Nanobody mutants modelled against a bacterial Roadblock/LAMTOR2 domain protein

The target is a Roadblock/LAMTOR2 domain-containing protein from bacteria, and the binder is a nanobody; residues are numbered sequentially along each chain.

Target sequence: MMVERLRELQASSPDIEASAIVSVDGLTIASALPQGVEEDRVSAMSAAMLSLGERIANELGRGSLDQVYIKGEKGYVVLMSVGEEAVLTALAREQAKLGLLFLDMRRAAEDLTKMI

Starting nanobody: EVQLVESGGGLVQAGGSLRLSCAASGSISGASILGWYRQAPGKQRVVVASILRSGFTLYSNSVKGRFTISRDNAKNTVYLQMNSLKPEDTAVYYCWLRIRGRRRYWGQGTQVTVSS

Backbone model:
Amino acid sequence: MMVERLRELQASSPDIEASAIVSVDGLTIASALPQGVEEDRVSAMSAAMLSLGERIANELGRGSLDQVYIKGEKGYVVLMSVGEEAVLTALAREQAKLGLLFLDMRRAAEDLTKMI
Amino acid sequence: EVQLVESGGGLVQAGGSLRLSCAASGSISGASILGWYRQAPGKQRVVVASILRSGFTLYSNSVKGRFTISRDNAKNTVYLQMNSLKPEDTAVYYCWLRIRGRRRYWGQGTQVTVSS
């Protein structure tokens, strides 16, 4: 179950506060979000990041978009491709260790690709 | 290159039904995701429904329970069954698909007008 896989990701990576799988057109496939995080907002922002990131990667000759991360004062938003149909988006605390965050998210994205 | 042509739009009274069709010039069996967007007057184009390669369907909250997306790979056609129509469903409806690693392909749109 995709929601269970998201919960496993957050349990094994405690710096991840929220995660969701969003279709490339911006519809939520599954989410594990805390109180106060709106599903529609996460999905809309994921689609926006994907759209711009894909254009930038293509226009600047970087190939297919693989991942995007945004570092703010209060943490990270990270997006990774899940097959060709979806993206995995995670919100992480500022103390997250990026190497571990990316590794854990990559493993989850690979598992989720098999489920969709 | 795939060309998409929508049909089935028109004027309908609130509470009524319409079935939109989208004929593709080529095979849709290779599409990673297909769906419908709509654009109301003066608004941005927004996602309505999607169907993944696996057959999994997704809907925006505004149409969930009222609209049904389906596909017929043998006829290279995507459908949107629209029931319990409301005036706020008035829009130009566009079918759309994405083939693996490729840009999105759009139809020309079909007008749906729901009168009260």

Structures and outcomes alike were computed by a structure prediction model, not measured, and may not reflect real binding.

The first mutant carried alanine in place of Ser32 and phenylalanine in place of Ile33, both in CDR1. In the parent, Ser32 packed against the target's Glu84 and Ile33 against its Val24. The pair was disfavored by the calculation, and the parent stayed. Ala32 only grazed Glu84 and Glu85, while Phe33 spread over Ser23, Val24, Asp25 and Glu85. The larger ring thus made more contacts in a design ranked lower, which the contacts alone do not explain.

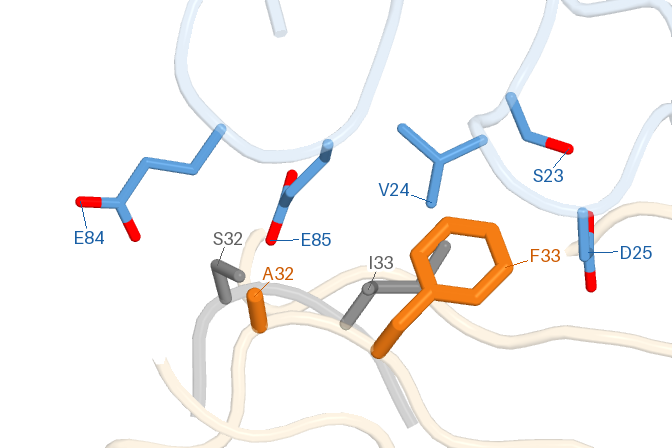
Alanine in place of Ser32 and phenylalanine in place of Ile33, with the old side chains gray, the new ones orange and the target's Ser23, Val24, Asp25, Glu84 and Glu85 blue. In every panel, a dashed line is a polar contact in that particular model; some don't hold up in repeat predictions, and the text doesn't count them.

The second mutant had proline in place of Leu58, at the end of CDR2, and leucine in place of Arg104 in CDR3. Leu58 had packed on the target's Leu27 and Ile29, and the Arg104 side chain had hydrogen-bonded to the backbone of Val24. The modelled interface deteriorated, so neither mutation was kept. Pro58 still covered Leu27 and Ile29, and the binder's Leu52 and Ser54 gained packing on Ile29 and Ile116. Leu104 touched nothing steadily; a greasy side chain cannot replace arginine's hydrogen bond, which may account for part of the loss.

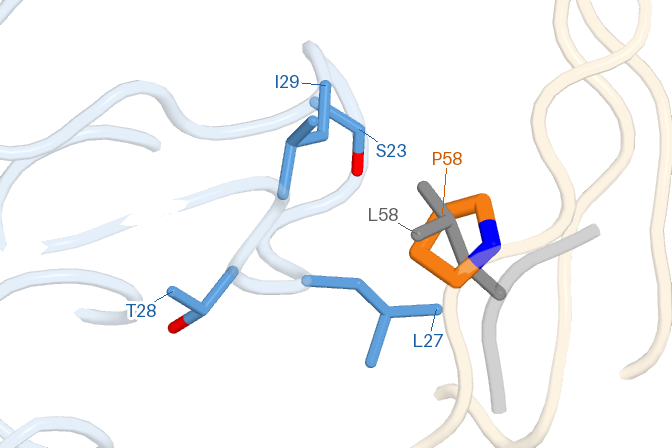
Proline in place of Leu58, near the target's Ser23, Leu27, Thr28 and Ile29.

Next came arginine in place of Ser32 and glycine in place of Arg53 in CDR2. Ser32 packed on the target's Glu84, and Arg53 hydrogen-bonded to Glu85 through its backbone. The calculation saw little difference, and the parent was retained. Arg32 also packed on Glu84, while Gly53 lost the bond to Glu85. The backbone of the binder's Gly101 picked up a hydrogen bond to Glu84, so one polar contact was probably exchanged for another.

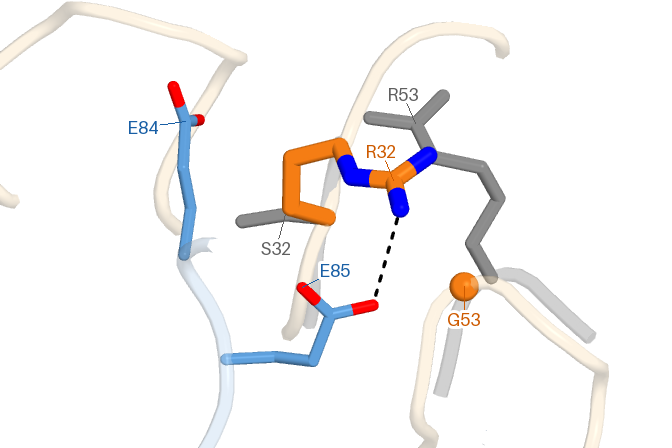
Arginine in place of Ser32 and glycine in place of Arg53, with the target's Glu84 and Glu85.

Another mutant combined valine in place of Ile33, which packed on the target's Val24, with threonine in place of Ser54, a CDR2 residue lying lightly against Glu85 and Ile116. This combination was disfavored, and the parent stood. Val33 packed on Val24 and Glu85, and Thr54 packed on Ile116, so both sites looked well occupied. Elsewhere, the binder's Asn61 lost its hydrogen bond to the target's Asp40, a plausible cost.

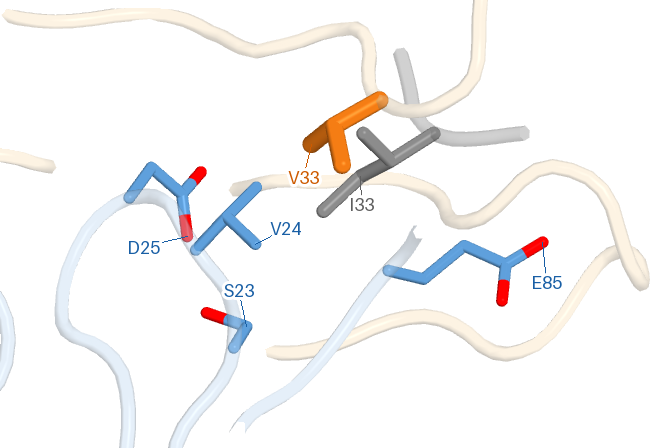
Valine in place of Ile33, with the target's Ser23, Val24, Asp25 and Glu85.

Three leucines were then introduced together, in place of Ser32, Ile33 and Ile99. Ser32 and Ile33 had packed on the target's Glu84 and Val24; Ile99, in CDR3, had no steady contact. The result was about level with the parent, which was kept. Leu32 reached both Glu84 and Glu85, Leu33 packed on Asp25 instead of Val24, and Leu99 remained without a steady contact. The binder's Arg102 formed a salt bridge with Glu54 as Arg104 lost its bond to the Val24 backbone, gains and losses that may roughly cancel.

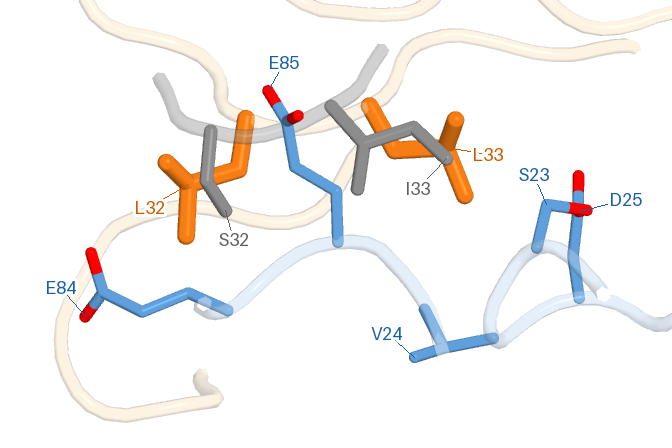
Leucine in place of Ser32 and of Ile33, with the target's Ser23, Val24, Asp25, Glu84 and Glu85.

In the following mutant, histidine took the place of Leu58, phenylalanine that of Tyr59 and asparagine that of Trp96. Leu58 packed on the target's Leu27 and Ile29, Tyr59 brushed Leu27, and Trp96, in CDR3, packed on Asp25. The calculation disfavored the trio, and it was dropped. His58 and Phe59 kept their predecessors' contacts, but Asn96 only skimmed Asp25, and Asn61 lost its bond to Asp40. Ile33 did gain packing on Asp25. Asparagine is much smaller than tryptophan, which probably left that part of the interface thinly filled.

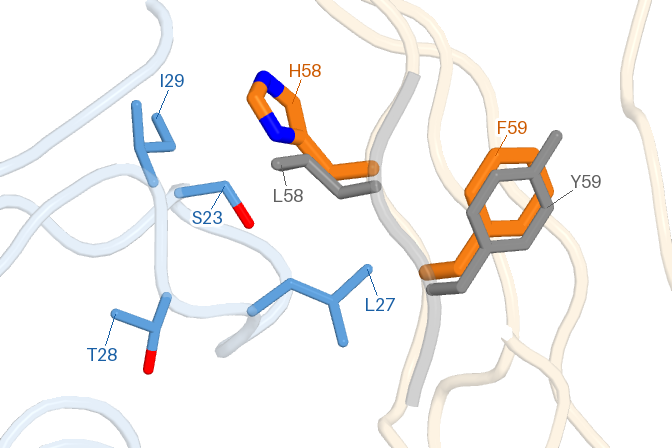
Histidine in place of Leu58 and phenylalanine in place of Tyr59, with the target's Ser23, Leu27, Thr28 and Ile29.

Alanine in place of Ser54 was paired with threonine in place of Leu58. Ser54 lay lightly on the target's Glu85 and Ile116; Leu58 packed on Leu27 and Ile29. Again the modelled interface deteriorated, and the parent was unchanged. Ala54 brushed only Ile116. Thr58 kept Leu27 and its side chain hydrogen-bonded to the backbone of Thr28, but it lost Ile29, although the binder's Phe56 now packed there and Leu52 packed on Ile116. A smaller, more polar side chain probably suits this greasy patch less well than leucine.

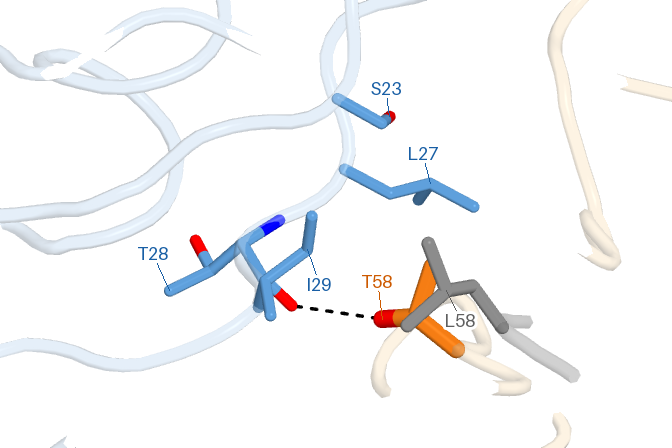
Threonine in place of Leu58, with the target's Ser23, Leu27, Thr28 and Ile29.

The next set was alanine in place of Ser32, glutamate in place of Leu52 in CDR2, and glutamate in place of Gly101 in CDR3. Ser32 packed on the target's Glu84, Leu52 packed on Glu85, and Gly101 lay loosely by Glu84. This mutant was strongly disfavored: the model could no longer place it reliably on the target, so no new contacts can be read. Two added negative charges beside Glu84 and Glu85 would be expected to repel them. The starting design remained the parent.

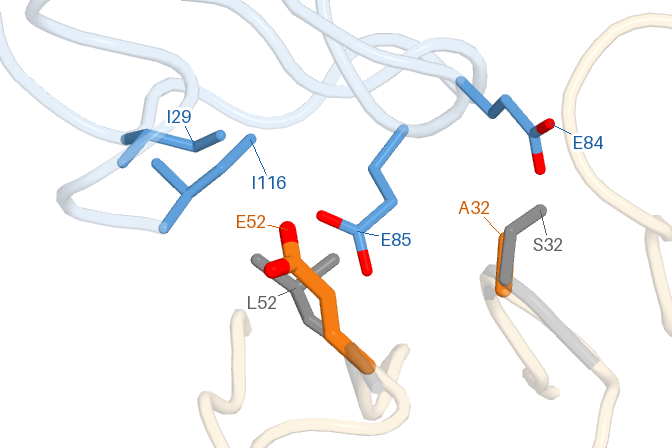
Glutamate in place of Leu52 and alanine in place of Ser32, laid onto the earlier design's pose, with the target's Ile29, Glu84, Glu85 and Ile116.

Asparagine in place of Gly30 in CDR1 was then tried with leucine in place of Ser32 and of Ile99. Only Ser32 had a steady contact, its packing on the target's Glu84. This mutant was favored by the calculation and became the new parent, carrying all three mutations. Leu32 packed on Glu84, while Asn30 and Leu99 stayed clear of the target. Ile33 gained Glu85, Phe56 gained Ile29 and Arg102 formed a salt bridge with Glu54; Leu52 lost Glu85 and Arg104 lost the Val24 backbone. The earlier triple-leucine mutant shared two of these changes without gaining, so the difference may lie in Asn30, in keeping Ile33, or in both.

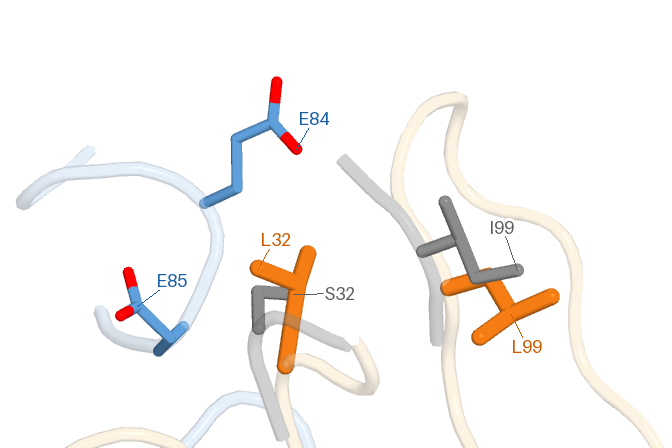
Leucine in place of Ser32 and of Ile99, with the target's Glu84 and Glu85.

On this parent, aspartate replaced Ser54, isoleucine replaced Tyr59 and glycine replaced Arg104. Ser54 and Tyr59 made only light contact, with the target's Ile116 and Leu27 respectively, and Arg104 had no steady contact. Even so, the set was strongly disfavored, with no dependable placement on the target, and the parent stayed. The lost contacts were too slight to explain so large a fall, though a charged aspartate is a poor neighbor for Ile116.

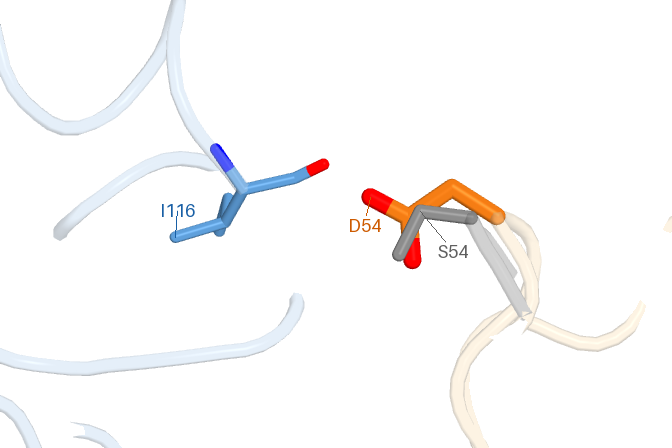
Aspartate in place of Ser54, laid onto the earlier design's pose, with the target's Ile116.

Isoleucine in place of Phe56 in CDR2 was joined by tyrosine in place of Arg102 in CDR3. Phe56 packed on the target's Ile29. Arg102 packed on Glu54 and Ser64, formed a salt bridge with Glu54, and hydrogen-bonded through its side chain to the Leu65 backbone. The modelled interface improved, and both mutations were carried forward. Ile56 packed on Ile116 instead of Ile29. Tyr102 gave up the salt bridge but kept the packing and the bond to Leu65, suggesting that arginine's charge was dispensable there.

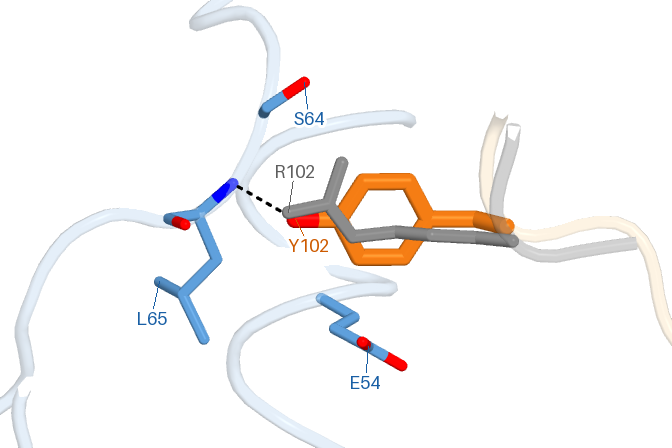
Tyrosine in place of Arg102, with the target's Glu54, Ser64 and Leu65.

The new parent was then given tyrosine in place of Leu58, asparagine in place of Arg98 and glutamate in place of Arg100. Leu58 packed on the target's Leu27 and Ile29; Arg98, in CDR3, packed on Val24 and paired with Glu54; Arg100, nearby, packed on and paired with Glu84. The calculation strongly disfavored this mutant, and no trustworthy pose remained. Removing two positive charges that faced glutamates, and adding a negative one, probably did much of the harm, though the three changes were not separated. The parent was kept.

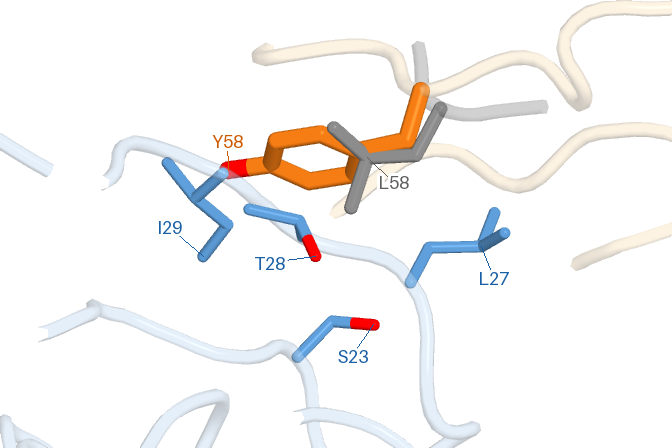
Tyrosine in place of Leu58, with the target's Ser23, Leu27, Thr28 and Ile29.

Two CDR2 mutations followed: aspartate in place of Leu52, which lay lightly against the target's Ile29, and asparagine in place of Tyr59, which did the same at Leu27. Predicted binding fell sharply, the model found no reliable pose, and the parent held. Both replacements put more polar groups beside greasy target residues, and aspartate adds a charge, a likely though unproven reason.

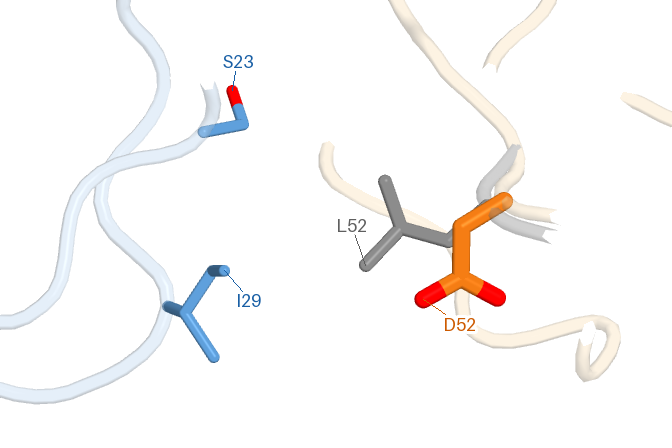
Aspartate in place of Leu52, laid onto the earlier design's pose, with the target's Ser23 and Ile29.

Leucine in place of Ile33 was next combined with threonine in place of Leu58. Ile33 now packed on the target's Asp25 and Glu85, and Leu58 on Leu27 and Ile29. The pair was disfavored, leaving the parent in place. Leu33 kept Asp25 but lost Glu85, while Thr58 still touched Leu27 and Ile29. Leu52 gained Glu85, and Arg104 formed a salt bridge with Glu54, yet these did not compensate. Threonine's smaller greasy surface may be part of the reason.

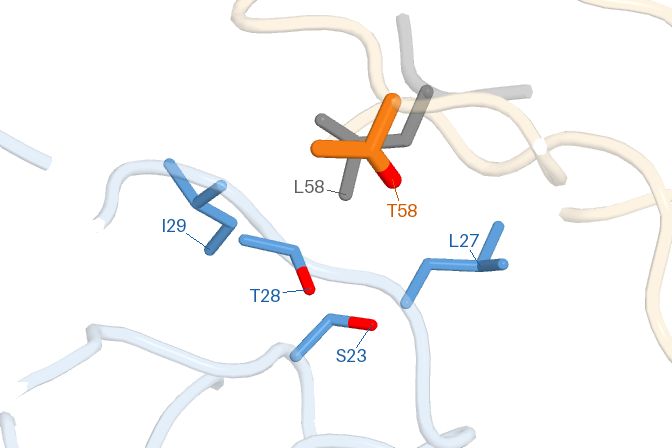
Threonine in place of Leu58, with the target's Ser23, Leu27, Thr28 and Ile29.

Another mutant had asparagine in place of Ser54, isoleucine in place of Leu58 and threonine in place of Arg98. Ser54 lightly touched the target's Ile116, Leu58 packed on Leu27 and Ile29, and Arg98 packed on Val24 and paired with Glu54. It was strongly disfavored, and the parent stayed. Asn54 packed on Ile116 and hydrogen-bonded to its backbone, and Ile58 matched leucine's contacts, but Thr98 touched nothing steadily. Arg53 gained a salt bridge with Glu84, and Tyr102 shifted from Ser64 to Val24 and Leu50, while Tyr37 lost Asp25. The missing charge pair at Arg98 is the likeliest cause.

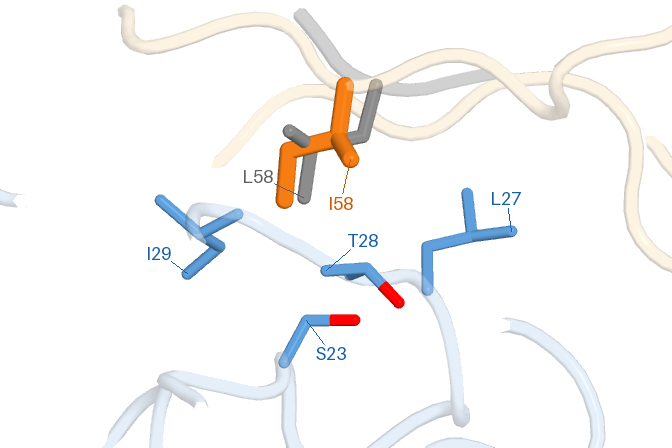
Isoleucine in place of Leu58, with the target's Ser23, Leu27, Thr28 and Ile29.

Two CDR3 positions changed next: serine in place of Tyr102 and aspartate in place of Arg104. Tyr102 packed on the target's Glu54 and Ser64 and hydrogen-bonded to the Leu65 backbone; Arg104 lay lightly by Ser51. The calculation favored the pair, and both entered the parent. Ser102 hydrogen-bonded to Glu84 through both its backbone and its side chain. Trp96 gained Val24, and the Arg98 side chain bonded to the Glu84 backbone, while Ile33 lost Asp25. Small, polar serine appears to suit Glu84, but Asp104 sat near the like-charged Glu54, and its contribution is unexplained.

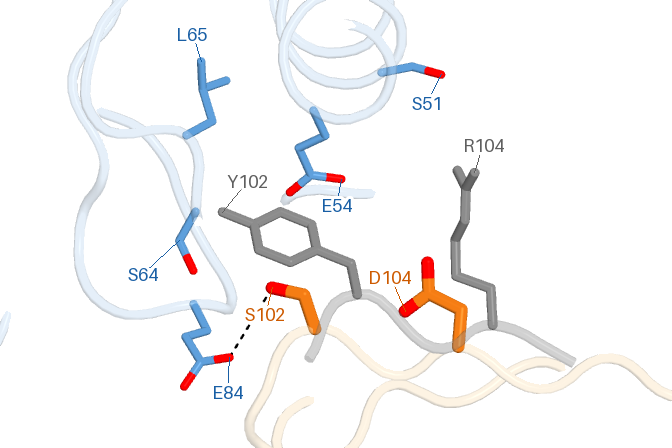
Serine in place of Tyr102 and aspartate in place of Arg104, with the target's Ser51, Glu54, Ser64, Leu65 and Glu84.

This parent was tested with tyrosine in place of Leu32, serine in place of Ile33 and phenylalanine in place of Leu58. Leu32 packed on the target's Glu84 and Glu85, Ile33 on Val24 and Glu85, and Leu58 on Leu27 and Ile29. The modelled interface deteriorated severely, with no credible placement, and the parent survived. Serine is too small and polar to replace isoleucine's packing on Val24, which may have contributed, but the effects cannot be divided.

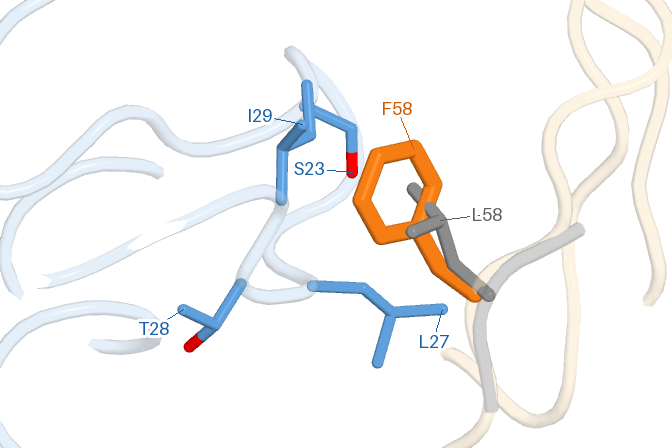
Phenylalanine in place of Leu58, laid onto the earlier design's pose, with the target's Ser23, Leu27, Thr28 and Ile29.

Isoleucine in place of Leu32 was paired with glycine in place of Leu99. Leu32 packed on the target's Glu84 and Glu85, and Leu99 lay lightly against Glu84. This mutant was disfavored and set aside. Ile32 kept both contacts, but Gly99 made none. Trp96 lost Val24, and Arg98 and Gly101 lost their hydrogen bonds to Glu84. Removing the side chain at 99 may have let CDR3 settle differently.

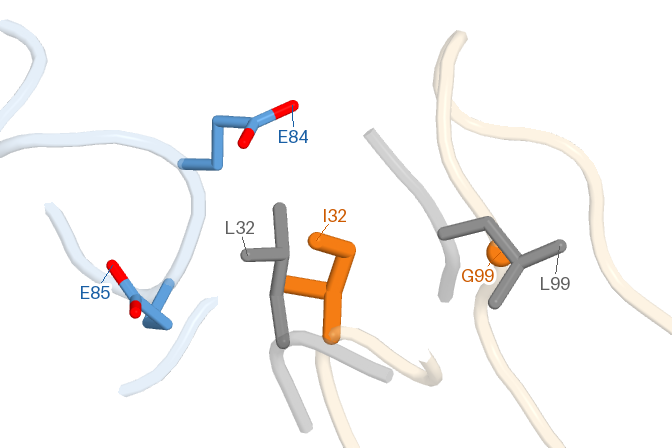
Isoleucine in place of Leu32 and glycine in place of Leu99, with the target's Glu84 and Glu85.

Serine in place of Leu32, methionine in place of Leu34 and lysine in place of Ser102 were tried together. Leu32 packed on the target's Glu84 and Glu85, Leu34 touched nothing steadily, and Ser102 made its two hydrogen bonds to Glu84. The calculation rated the mutant level with the parent, which was not replaced. Ser32 packed on and hydrogen-bonded to Glu84, and Met34 stayed out of contact. Lys102 packed on Glu84 and bonded to the Leu65 backbone, while Arg98 lost Val24. Polar or positive groups facing an acidic residue probably offset what was given up.

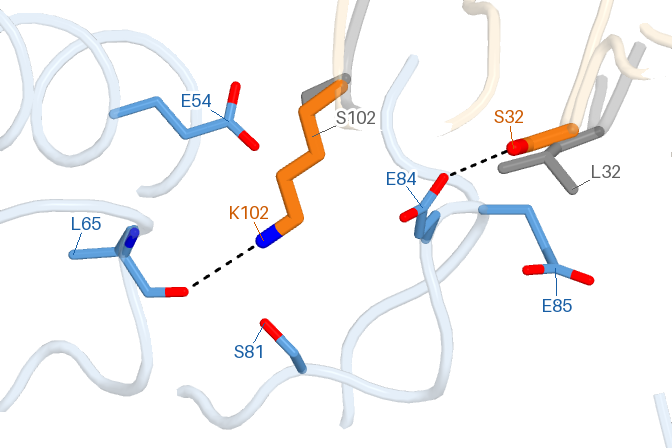
Lysine in place of Ser102 and serine in place of Leu32, with the target's Glu54, Leu65, Ser81, Glu84 and Glu85.

That parent was therefore the best design of the run, strongly favored over the starting nanobody by the calculation. It differs by Asn30, Leu32, Ile56, Leu99, Ser102 and Asp104.

Final nanobody: EVQLVESGGGLVQAGGSLRLSCAASGSISNALILGWYRQAPGKQRVVVASILRSGITLYSNSVKGRFTISRDNAKNTVYLQMNSLKPEDTAVYYCWLRLRGSRDYWGQGTQVTVSS

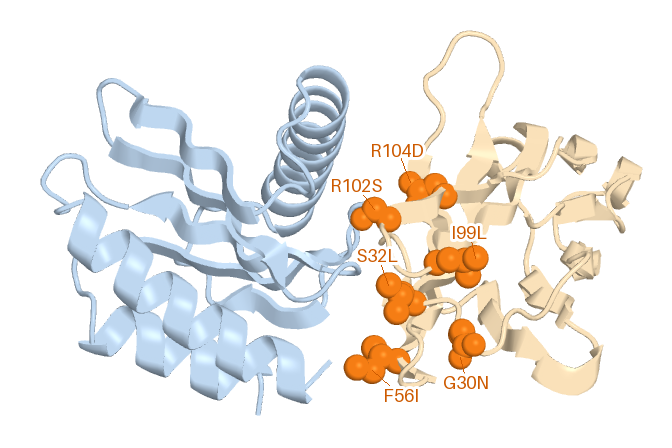
The whole final complex, with the target pale blue, the binder pale orange and the side chains that differ from the start shown as orange spheres.

The predictions favor a binder that covers the target's greasy strip of Val24, Leu27 and Ile29 and answers the acidic residues around it. Leucine is the safest choice at 58: proline, histidine, threonine, tyrosine, isoleucine and phenylalanine all appeared in disfavored mutants, though never alone. Isoleucine is preferred at 33, where leucine was neutral in one combination, and tryptophan at 96, where asparagine accompanied a loss. Position 32 is more forgiving: leucine is in the best design, but serine and arginine also appeared in mutants that held level.

Arginine at 98 looks important for pairing with Glu54, since both mutants lacking it fell sharply. Position 102 accepts several side chains that can hydrogen-bond, with serine in the best design. Gly101 offers its backbone to Glu84. Asn61 to Asp40, Ser50 to Asp25, and packing by Tyr37 and Val47 complete the modelled interface, but none of those four was mutated.

Added acids are the clearest risk: at 52, 54, 100 and 101 they appeared only in mutants that failed badly, always in company. Asp104 is the exception, so the warning concerns those positions and not every acid. Ser54 and Tyr59 are also best left alone, as every mutant that changed them was disfavored, even though their own contacts are slight.